# Editing a nanobody against YneN

The target is the putative thiol:disulfide interchange protein YneN from Algoriphagus machipongonensis.

Target sequence: MLKDKLEDMEGNAFKLSDSEDQKLVVHFWATWCKPCIEELPALEKAELTLEQNNFRVLLVSEETTEEINDFLEKKKIDLESFRYKEALTNLKIYALPTTFVFNEKGEKTFSKTGRINWGSEEEIQEILNLPK

Starting nanobody, numbered sequentially along its chain: DVQLVESGGGLVQAGGSLGLSCAASGTISDGDKLGWYRQAPGKQREMVATSPNIDRTNYADSAKGRFTISRDNAKNTVYLQMNSLKPEDTAVYYCNYAKLISDDGYALYWGQGTQVTVSS

A model of the two together, with the target as the first chain:
Amino acid sequence: MLKDKLEDMEGNAFKLSDSEDQKLVVHFWATWCKPCIEELPALEKAELTLEQNNFRVLLVSEETTEEINDFLEKKKIDLESFRYKEALTNLKIYALPTTFVFNEKGEKTFSKTGRINWGSEEEIQEILNLPK
Amino acid sequence: DVQLVESGGGLVQAGGSLGLSCAASGTISDGDKLGWYRQAPGKQREMVATSPNIDRTNYADSAKGRFTISRDNAKNTVYLQMNSLKPEDTAVYYCNYAKLISDDGYALYWGQGTQVTVSS
Repeated sequence: MLKDKLEDMEGNAFKLSDSEDQKLVVHFWATWCKPCIEELPALEKAELTLEQNNFRVLLVSEETTEEINDFLEKKKIDLESFRYKEALTNLKIYALPTTFVFNEKGEKTFSKTGRINWGSEEEIQEILNLPK
Repeated sequence: DVQLVESGGGLVQAGGSLGLSCAASGTISDGDKLGWYRQAPGKQREMVATSPNIDRTNYADSAKGRFTISRDNAKNTVYLQMNSLKPEDTAVYYCNYAKLISDDGYALYWGQGTQVTVSS
């Protein structure tokens, strides 16, 4: 699914096995998706709490690495970003934004279509308390 | 549920032109995103041209100056005019429609694709 299909912003392959010691918040977005864009600053702030709890936050878009990079630099968002090399429908993603969470074993423990309030302590705690 | 039907693909010699169209079964609003993507055999799907709303267009570097996206919301149709075609433009071309939904997100729809083949 995700493995072998992600590229970092330099075009290098990213594998889920490269993060076996971490939980992953994988956030799917696009540069044209206004609701996606509006939540990015709050997600960037929430990243500090997530990282302290052994989560790694990955932004994932099907757009080119140039489009992703240029947009995030212009918006001054500093979140680790990747390109999904196929159509998002191959992941059964039919709406944006969409968020997956994976545990340290690489198992998906959470999936939500639509916005998450990244500024809400209650919603962050729900993610922190997902099954190991 | 929105259905998208592409048409206008075919065989063309290098340097030639083709016009693609994509008809949507539902109403397209000024704020909805429309786009054209392509996928060559053995390659990943890539953006060619998008119209994120009625007022904006974006193009891949490979398409700038040669391709023009346009939309006619009254006919629920998006177009791609392709000029100065090159063999590397050979691909299946897909129409994409992102509809803003009431839950502060977009629903994504894709067409079946139309083959464009550019011979040298």

All structures and binding effects here are computed predictions, and none comes from an experiment.

## CDR2 and CDR3 near target Trp32 and Arg115

Binder Pro52 in CDR2 rests against target Trp32, and binder Asp104 in CDR3 against target Arg115. What do P52I and D104G do together?

Prediction: Binding is weaker, and the starting sequence remains the working design. The mutant has no reliable pose to inspect. Removing a proline and adding a glycine may loosen the loops, but neither edit is tested alone.

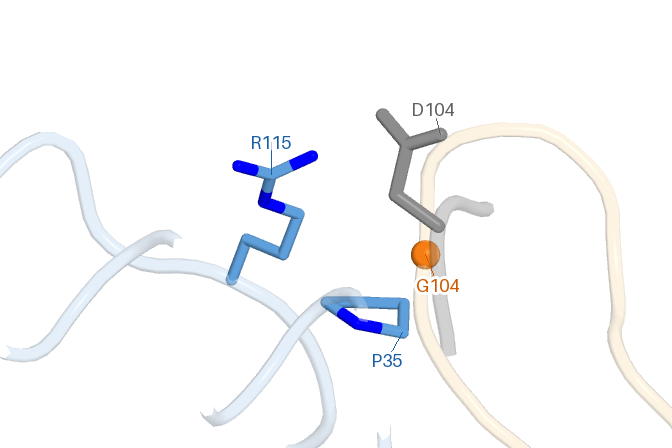
D104G near target Pro35 and Arg115, with the old side chain gray, the new one orange and target residues blue. In every panel, a dashed line is a polar contact in that particular model; a bond that most other predictions lack is treated as absent in the text.

In CDR3, Tyr106 touches target Trp32, Cys33 and Pro35, while Leu108 touches target Trp32, Tyr94 and Leu96. Their backbones hydrogen-bond to those of target Leu96 and Tyr94, respectively. How does Y106W with L108M fare?

Prediction: The pair is expected to destabilize the complex greatly, leaving no dependable pose. The larger indole may fit poorly, or flexible methionine may replace leucine badly.

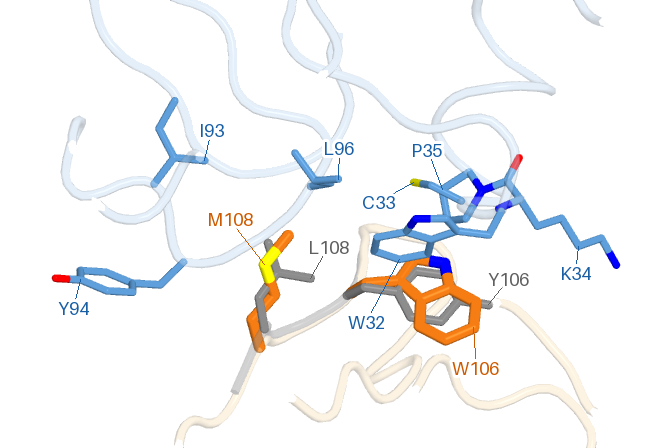
Y106W and L108M with target Trp32, Pro35, Tyr94 and Leu96.

Binder Pro52 and Leu108 both contact target Trp32. What follows from P52W and L108R?

Prediction: Computed binding is far weaker, and the mutant cannot be placed with confidence. Bulk at 52 and a charge among the hydrophobic neighbors of 108 are both plausible causes.

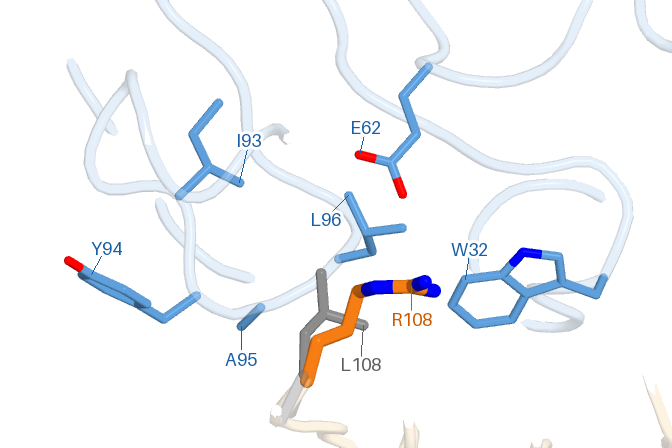
L108R laid onto the earlier design's pose, near target Trp32, Tyr94 and Leu96.

## CDR1 and the loops beside it

Lys33 in CDR1 lies against target Trp32, while Asn58 in CDR2 has no steady target contact. What happens with K33Y and N58S?

Prediction: These edits are predicted to stabilize the complex, and both enter the working design. Tyr33 keeps the Trp32 contact, and Ser58 hydrogen-bonds to target Glu67. In the binder's framework, Tyr37 now meets target Ala87, Gln44 meets target Asn90, and Arg45 forms a backbone hydrogen bond with Ala87. An aromatic ring may suit the indole better than lysine does, and a small hydroxyl suits a carboxylate, but their contributions cannot be separated.

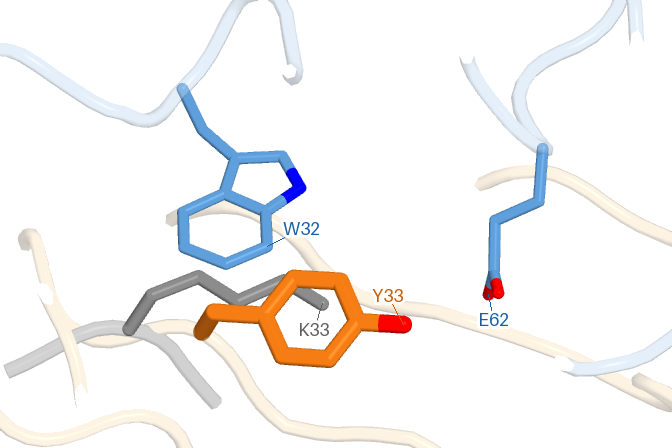
K33Y with target Trp32 and Glu62.

Binder Tyr33 now sits against target Trp32. What is the effect of Y33I alone?

Prediction: Modelled binding is much weaker, with no trustworthy pose, so Tyr33 stays. A short, branched side chain probably covers the flat indole less well than tyrosine.

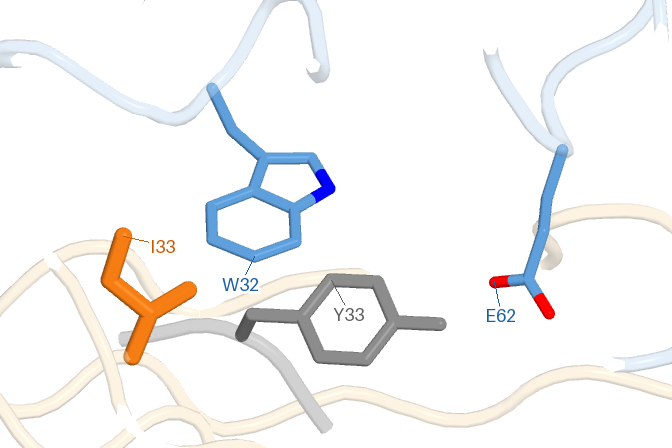
Y33I with target Trp32 and Glu62.

In the working design, Arg56 in CDR2 forms a salt bridge with target Glu67, and Leu108 lies against target Tyr94, their backbones hydrogen-bonded. What do R56L and L108I do?

Prediction: They are predicted to destabilize the complex severely, and no clear pose emerges. Leucine may be unwelcome near the acidic Glu67, or the edits may combine badly; there are no contacts to decide the matter.

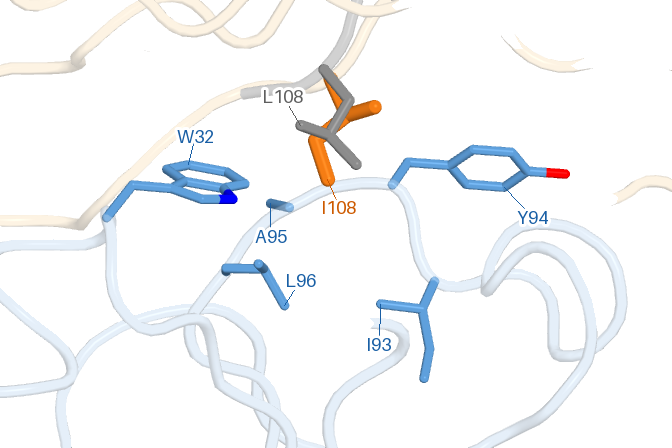
L108I with target Trp32, Tyr94, Ala95 and Leu96.

Binder Tyr33 and Tyr106 share target Trp32, and Tyr106 also reaches target Cys33 and Pro35. How does Y33I with Y106I compare with the working design?

Prediction: Expected binding is weaker. Ile33 still touches Trp32, whereas Ile106 loses it while keeping Cys33, Pro35 and the backbone bond to target Leu96. Reduced aromatic surface is a likely cost. The contacts do not explain why this pair suffers less than Y33I alone.

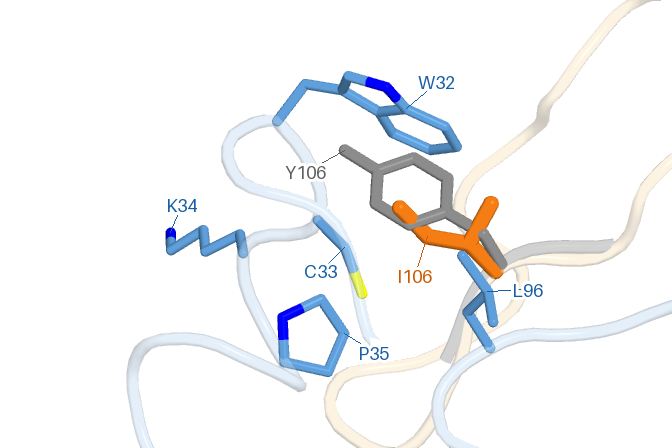
Y106I with target Trp32, Cys33, Pro35 and Leu96.

## Around target Glu67, Pro35 and Arg115

Binder Arg56 pairs with target Glu67, and Leu100 in CDR3 touches target Pro35. What comes of R56T with L100Y?

Prediction: Computed binding is about the same, and the working design is kept. Neither new residue holds a steady target contact. Backbone hydrogen bonds from binder Arg45 to target Asn90 and from binder Asp104 to target Arg115 disappear, while binder Leu108 gains target Ala95. The salt bridge appears dispensable, perhaps because water competes for exposed charges.

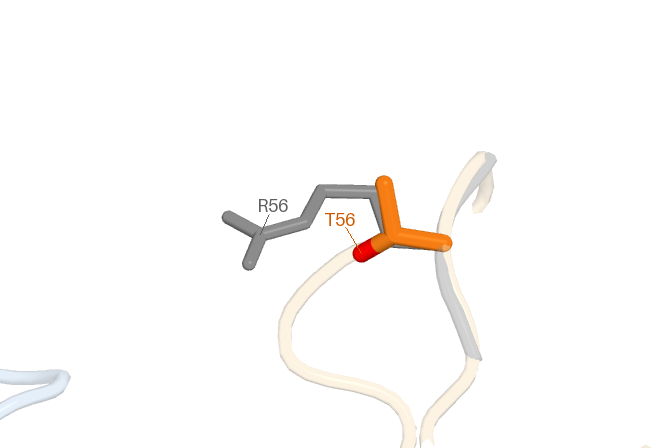
R56T, with the old binder laid onto the new pose and no target residue near enough to draw.

Binder Arg56 has its salt bridge to target Glu67, and binder Asp104 its backbone bond to target Arg115. Do R56K and D104N change anything?

Prediction: Modelled stability is essentially unchanged, and neither edit is kept. Lys56 makes no lasting contact despite its positive charge. Asn104 retains the backbone bond, which evidently needs no acidic side chain.

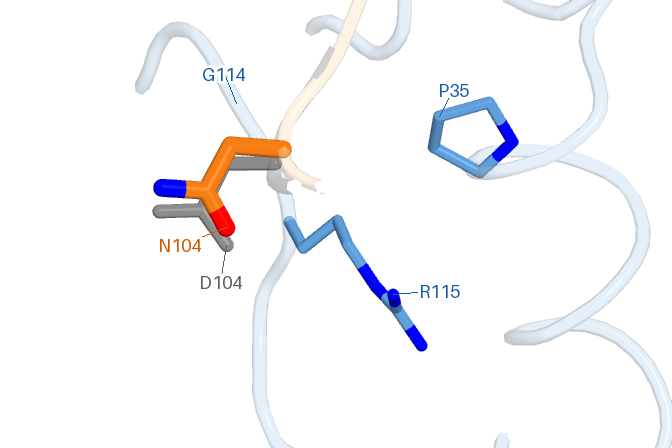
D104N with target Pro35, Gly114 and Arg115.

Binder Asp104 and Leu108 bond through their backbones to target Arg115 and Tyr94, respectively. What about D104L with L108I?

Prediction: Expected binding stays level, so the working design stands. Leu104 only grazes target Leu96, Pro97, Gly114 and Arg115. Ile108 keeps its backbone bond and contacts target Tyr94, Ala95 and Leu96. Target Asn90 gains a hydrogen bond with binder Gln44 and loses one with binder Arg45. Isoleucine can therefore fit at 108, which suggests that the earlier loss with R56L came from that edit or from the combination.

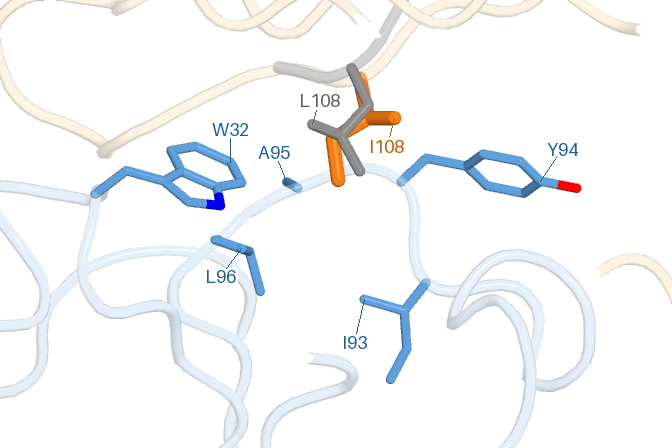
L108I beside target Trp32, Tyr94, Ala95 and Leu96.

Binder Ser58 hydrogen-bonds to target Glu67, and binder Asp104 to the backbone of target Arg115. How do S58Y and D104Y affect binding?

Prediction: The mutant is predicted to destabilize the complex and is set aside. Tyr58 leans on Glu67 without the hydrogen bond, Tyr104 preserves the backbone bond, and binder Gln44 gains a hydrogen bond to target Asn90. Losing serine's well-placed hydroxyl is a reasonable explanation, though bulk at 104 may contribute.

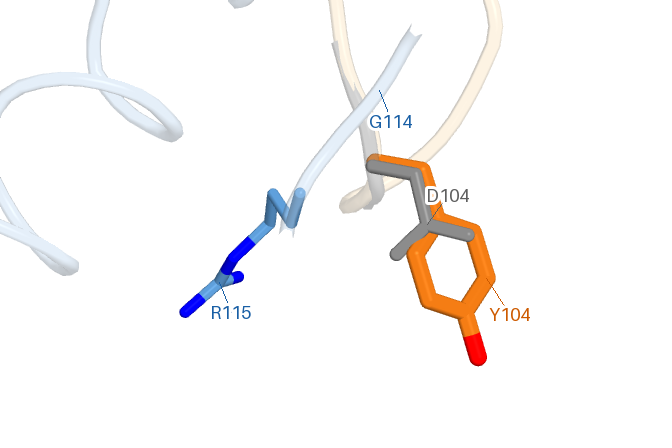
D104Y with target Gly114 and Arg115.

## Target Trp32 and the length of CDR3

Binder Tyr33 and Tyr106 both meet target Trp32, with Tyr106 extending to target Cys33 and Pro35. What results from Y33W and Y106F?

Prediction: Computed binding is far weaker, and the pose becomes uncertain. Aromatic character alone seems insufficient: tryptophan may be too large at 33, the hydroxyl may matter at 106, or both.

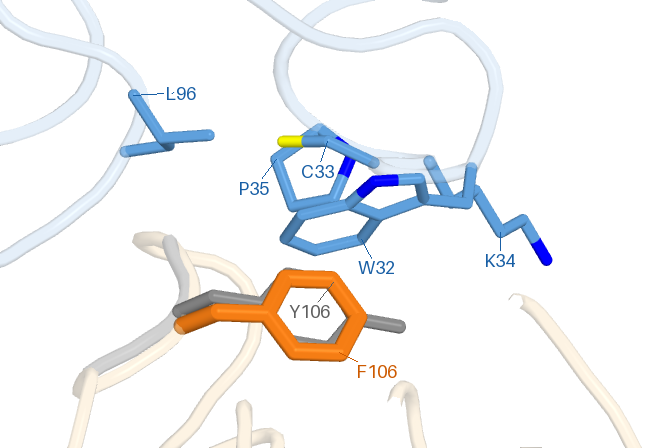
Y106F with target Trp32, Cys33, Pro35 and Leu96.

In CDR3, Ala98 touches target Trp32, and Asp103 has a backbone hydrogen bond to target Arg115. What do A98G and D103P do?

Prediction: Modelled binding is stronger, and both edits join the working design. Gly98 has no steady target contact, Pro103 merely brushes target Pro35 and Arg115, and binder Asp104 now settles against Arg115. These contacts explain little of the gain. Proline might hold the loop in a useful shape, but neither edit is isolated.

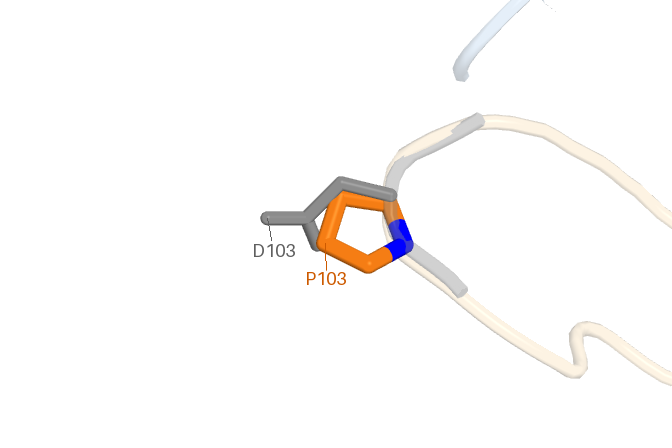
D103P, with no target residue close enough to draw.

Binder Tyr33 rests on target Trp32, while Ala107 in CDR3 lightly touches target Tyr94 and Ala95. How does Y33H with A107V fare?

Prediction: The pair is expected to destabilize the complex and is dropped. His33 and Val107 keep the same neighbors, but binder Asp104 loses its packing against target Arg115. Histidine's smaller, more polar ring may be a poorer partner for Trp32, although valine could also disturb the loop.

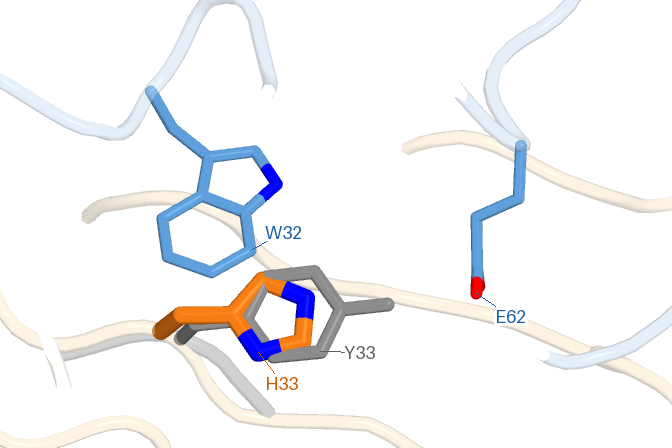
Y33H with target Trp32 and Glu62.

Binder Pro52 contacts target Trp32, and Gly105 in CDR3 skims target Pro35, Leu96 and Pro97. What follows from P52A and G105P?

Prediction: Computed binding hardly changes, and the edits are not carried forward. Ala52 still meets Trp32, and Pro105 rests against target Ala95 and Thr113. Binder Asp104 gains target Pro35 and Gly114, and its hydrogen bond to the Arg115 backbone now comes from its side chain instead of its own backbone. Gains and losses may cancel.

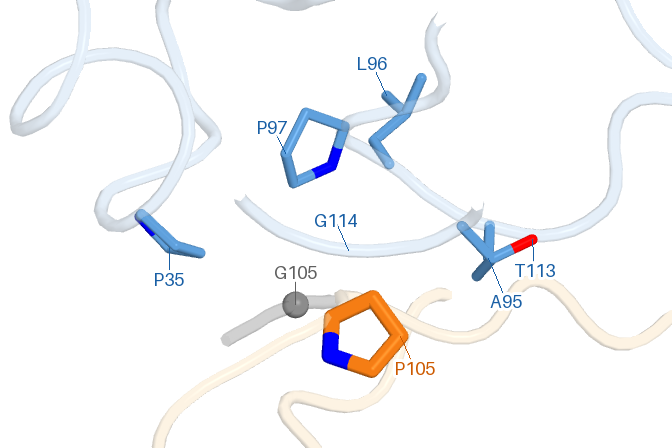
G105P with target Pro35, Ala95, Leu96, Pro97 and Thr113.

Binder Gly105 has only those faint contacts with target Pro35, Leu96 and Pro97. What does G105F do alone?

Prediction: It is predicted to stabilize the complex and becomes part of the working design. Phe105 lies against target Thr113, and binder Leu108 gains contact with target Ala95. The gain belongs to this single edit, probably because the ring covers surface that glycine leaves open.

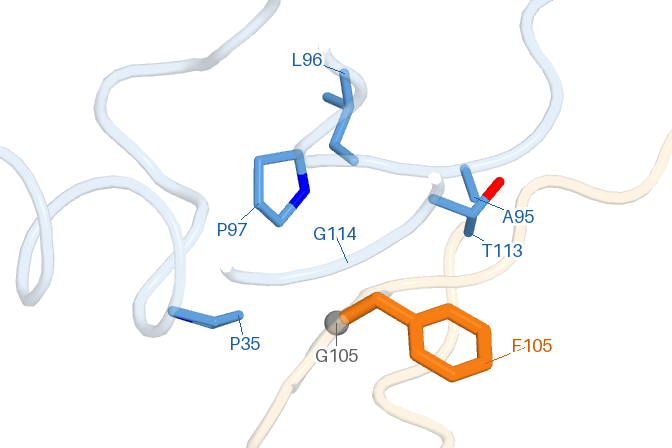
G105F with target Pro35, Ala95, Leu96, Pro97 and Thr113.

## The whole interface

The best design carries K33Y, N58S, A98G, D103P and G105F. Its predicted binding is far stronger than that of the starting nanobody, and its interface is modelled with moderate confidence.

Final sequence: DVQLVESGGGLVQAGGSLGLSCAASGTISDGDYLGWYRQAPGKQREMVATSPNIDRTSYADSAKGRFTISRDNAKNTVYLQMNSLKPEDTAVYYCNYGKLISPDFYALYWGQGTQVTVSS

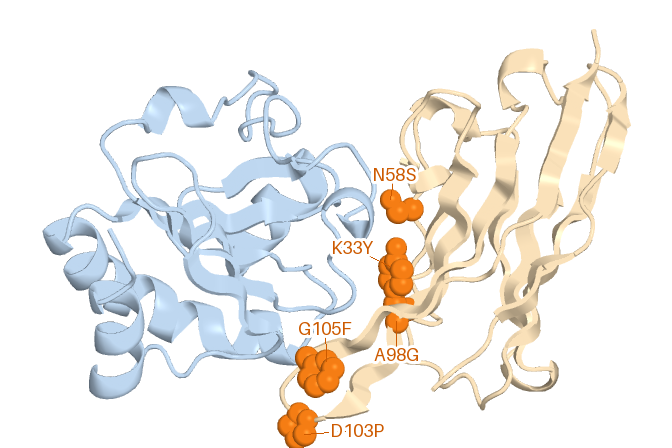
The final complex, with the target pale blue, the binder pale orange and side chains that differ from the start as orange spheres.

The predictions favor a binder that meets target Trp32 with tyrosines at 33 and 106, with the clearest evidence at 33. Binder positions 106 and 108 also bond to the backbones of target Leu96 and Tyr94. Leucine suits 108, with isoleucine tolerated in one pairing, and compact proline or alanine suits 52. Phenylalanine at 105 is favored beside target Thr113. Serine at 58, bonded to target Glu67, and the binder's Gly98 and Pro103 are supported only as parts of paired edits.

Binder positions 56, 100 and 104 appear more permissive, and neither the salt bridge at 56 nor the charge at 104 seems necessary. Framework residues Tyr37, Gln44, Arg45 and Trp110 add contacts around target Ala87, Thr89 and Asn90, but their preferences are untested.

The predictions argue against replacing either Tyr33 or Tyr106 in the binder, even with other aromatics. They also disfavor mutants with bulky residues at 52 or 58, leucine at 56, or arginine or methionine at 108, although each of these appears only alongside another edit.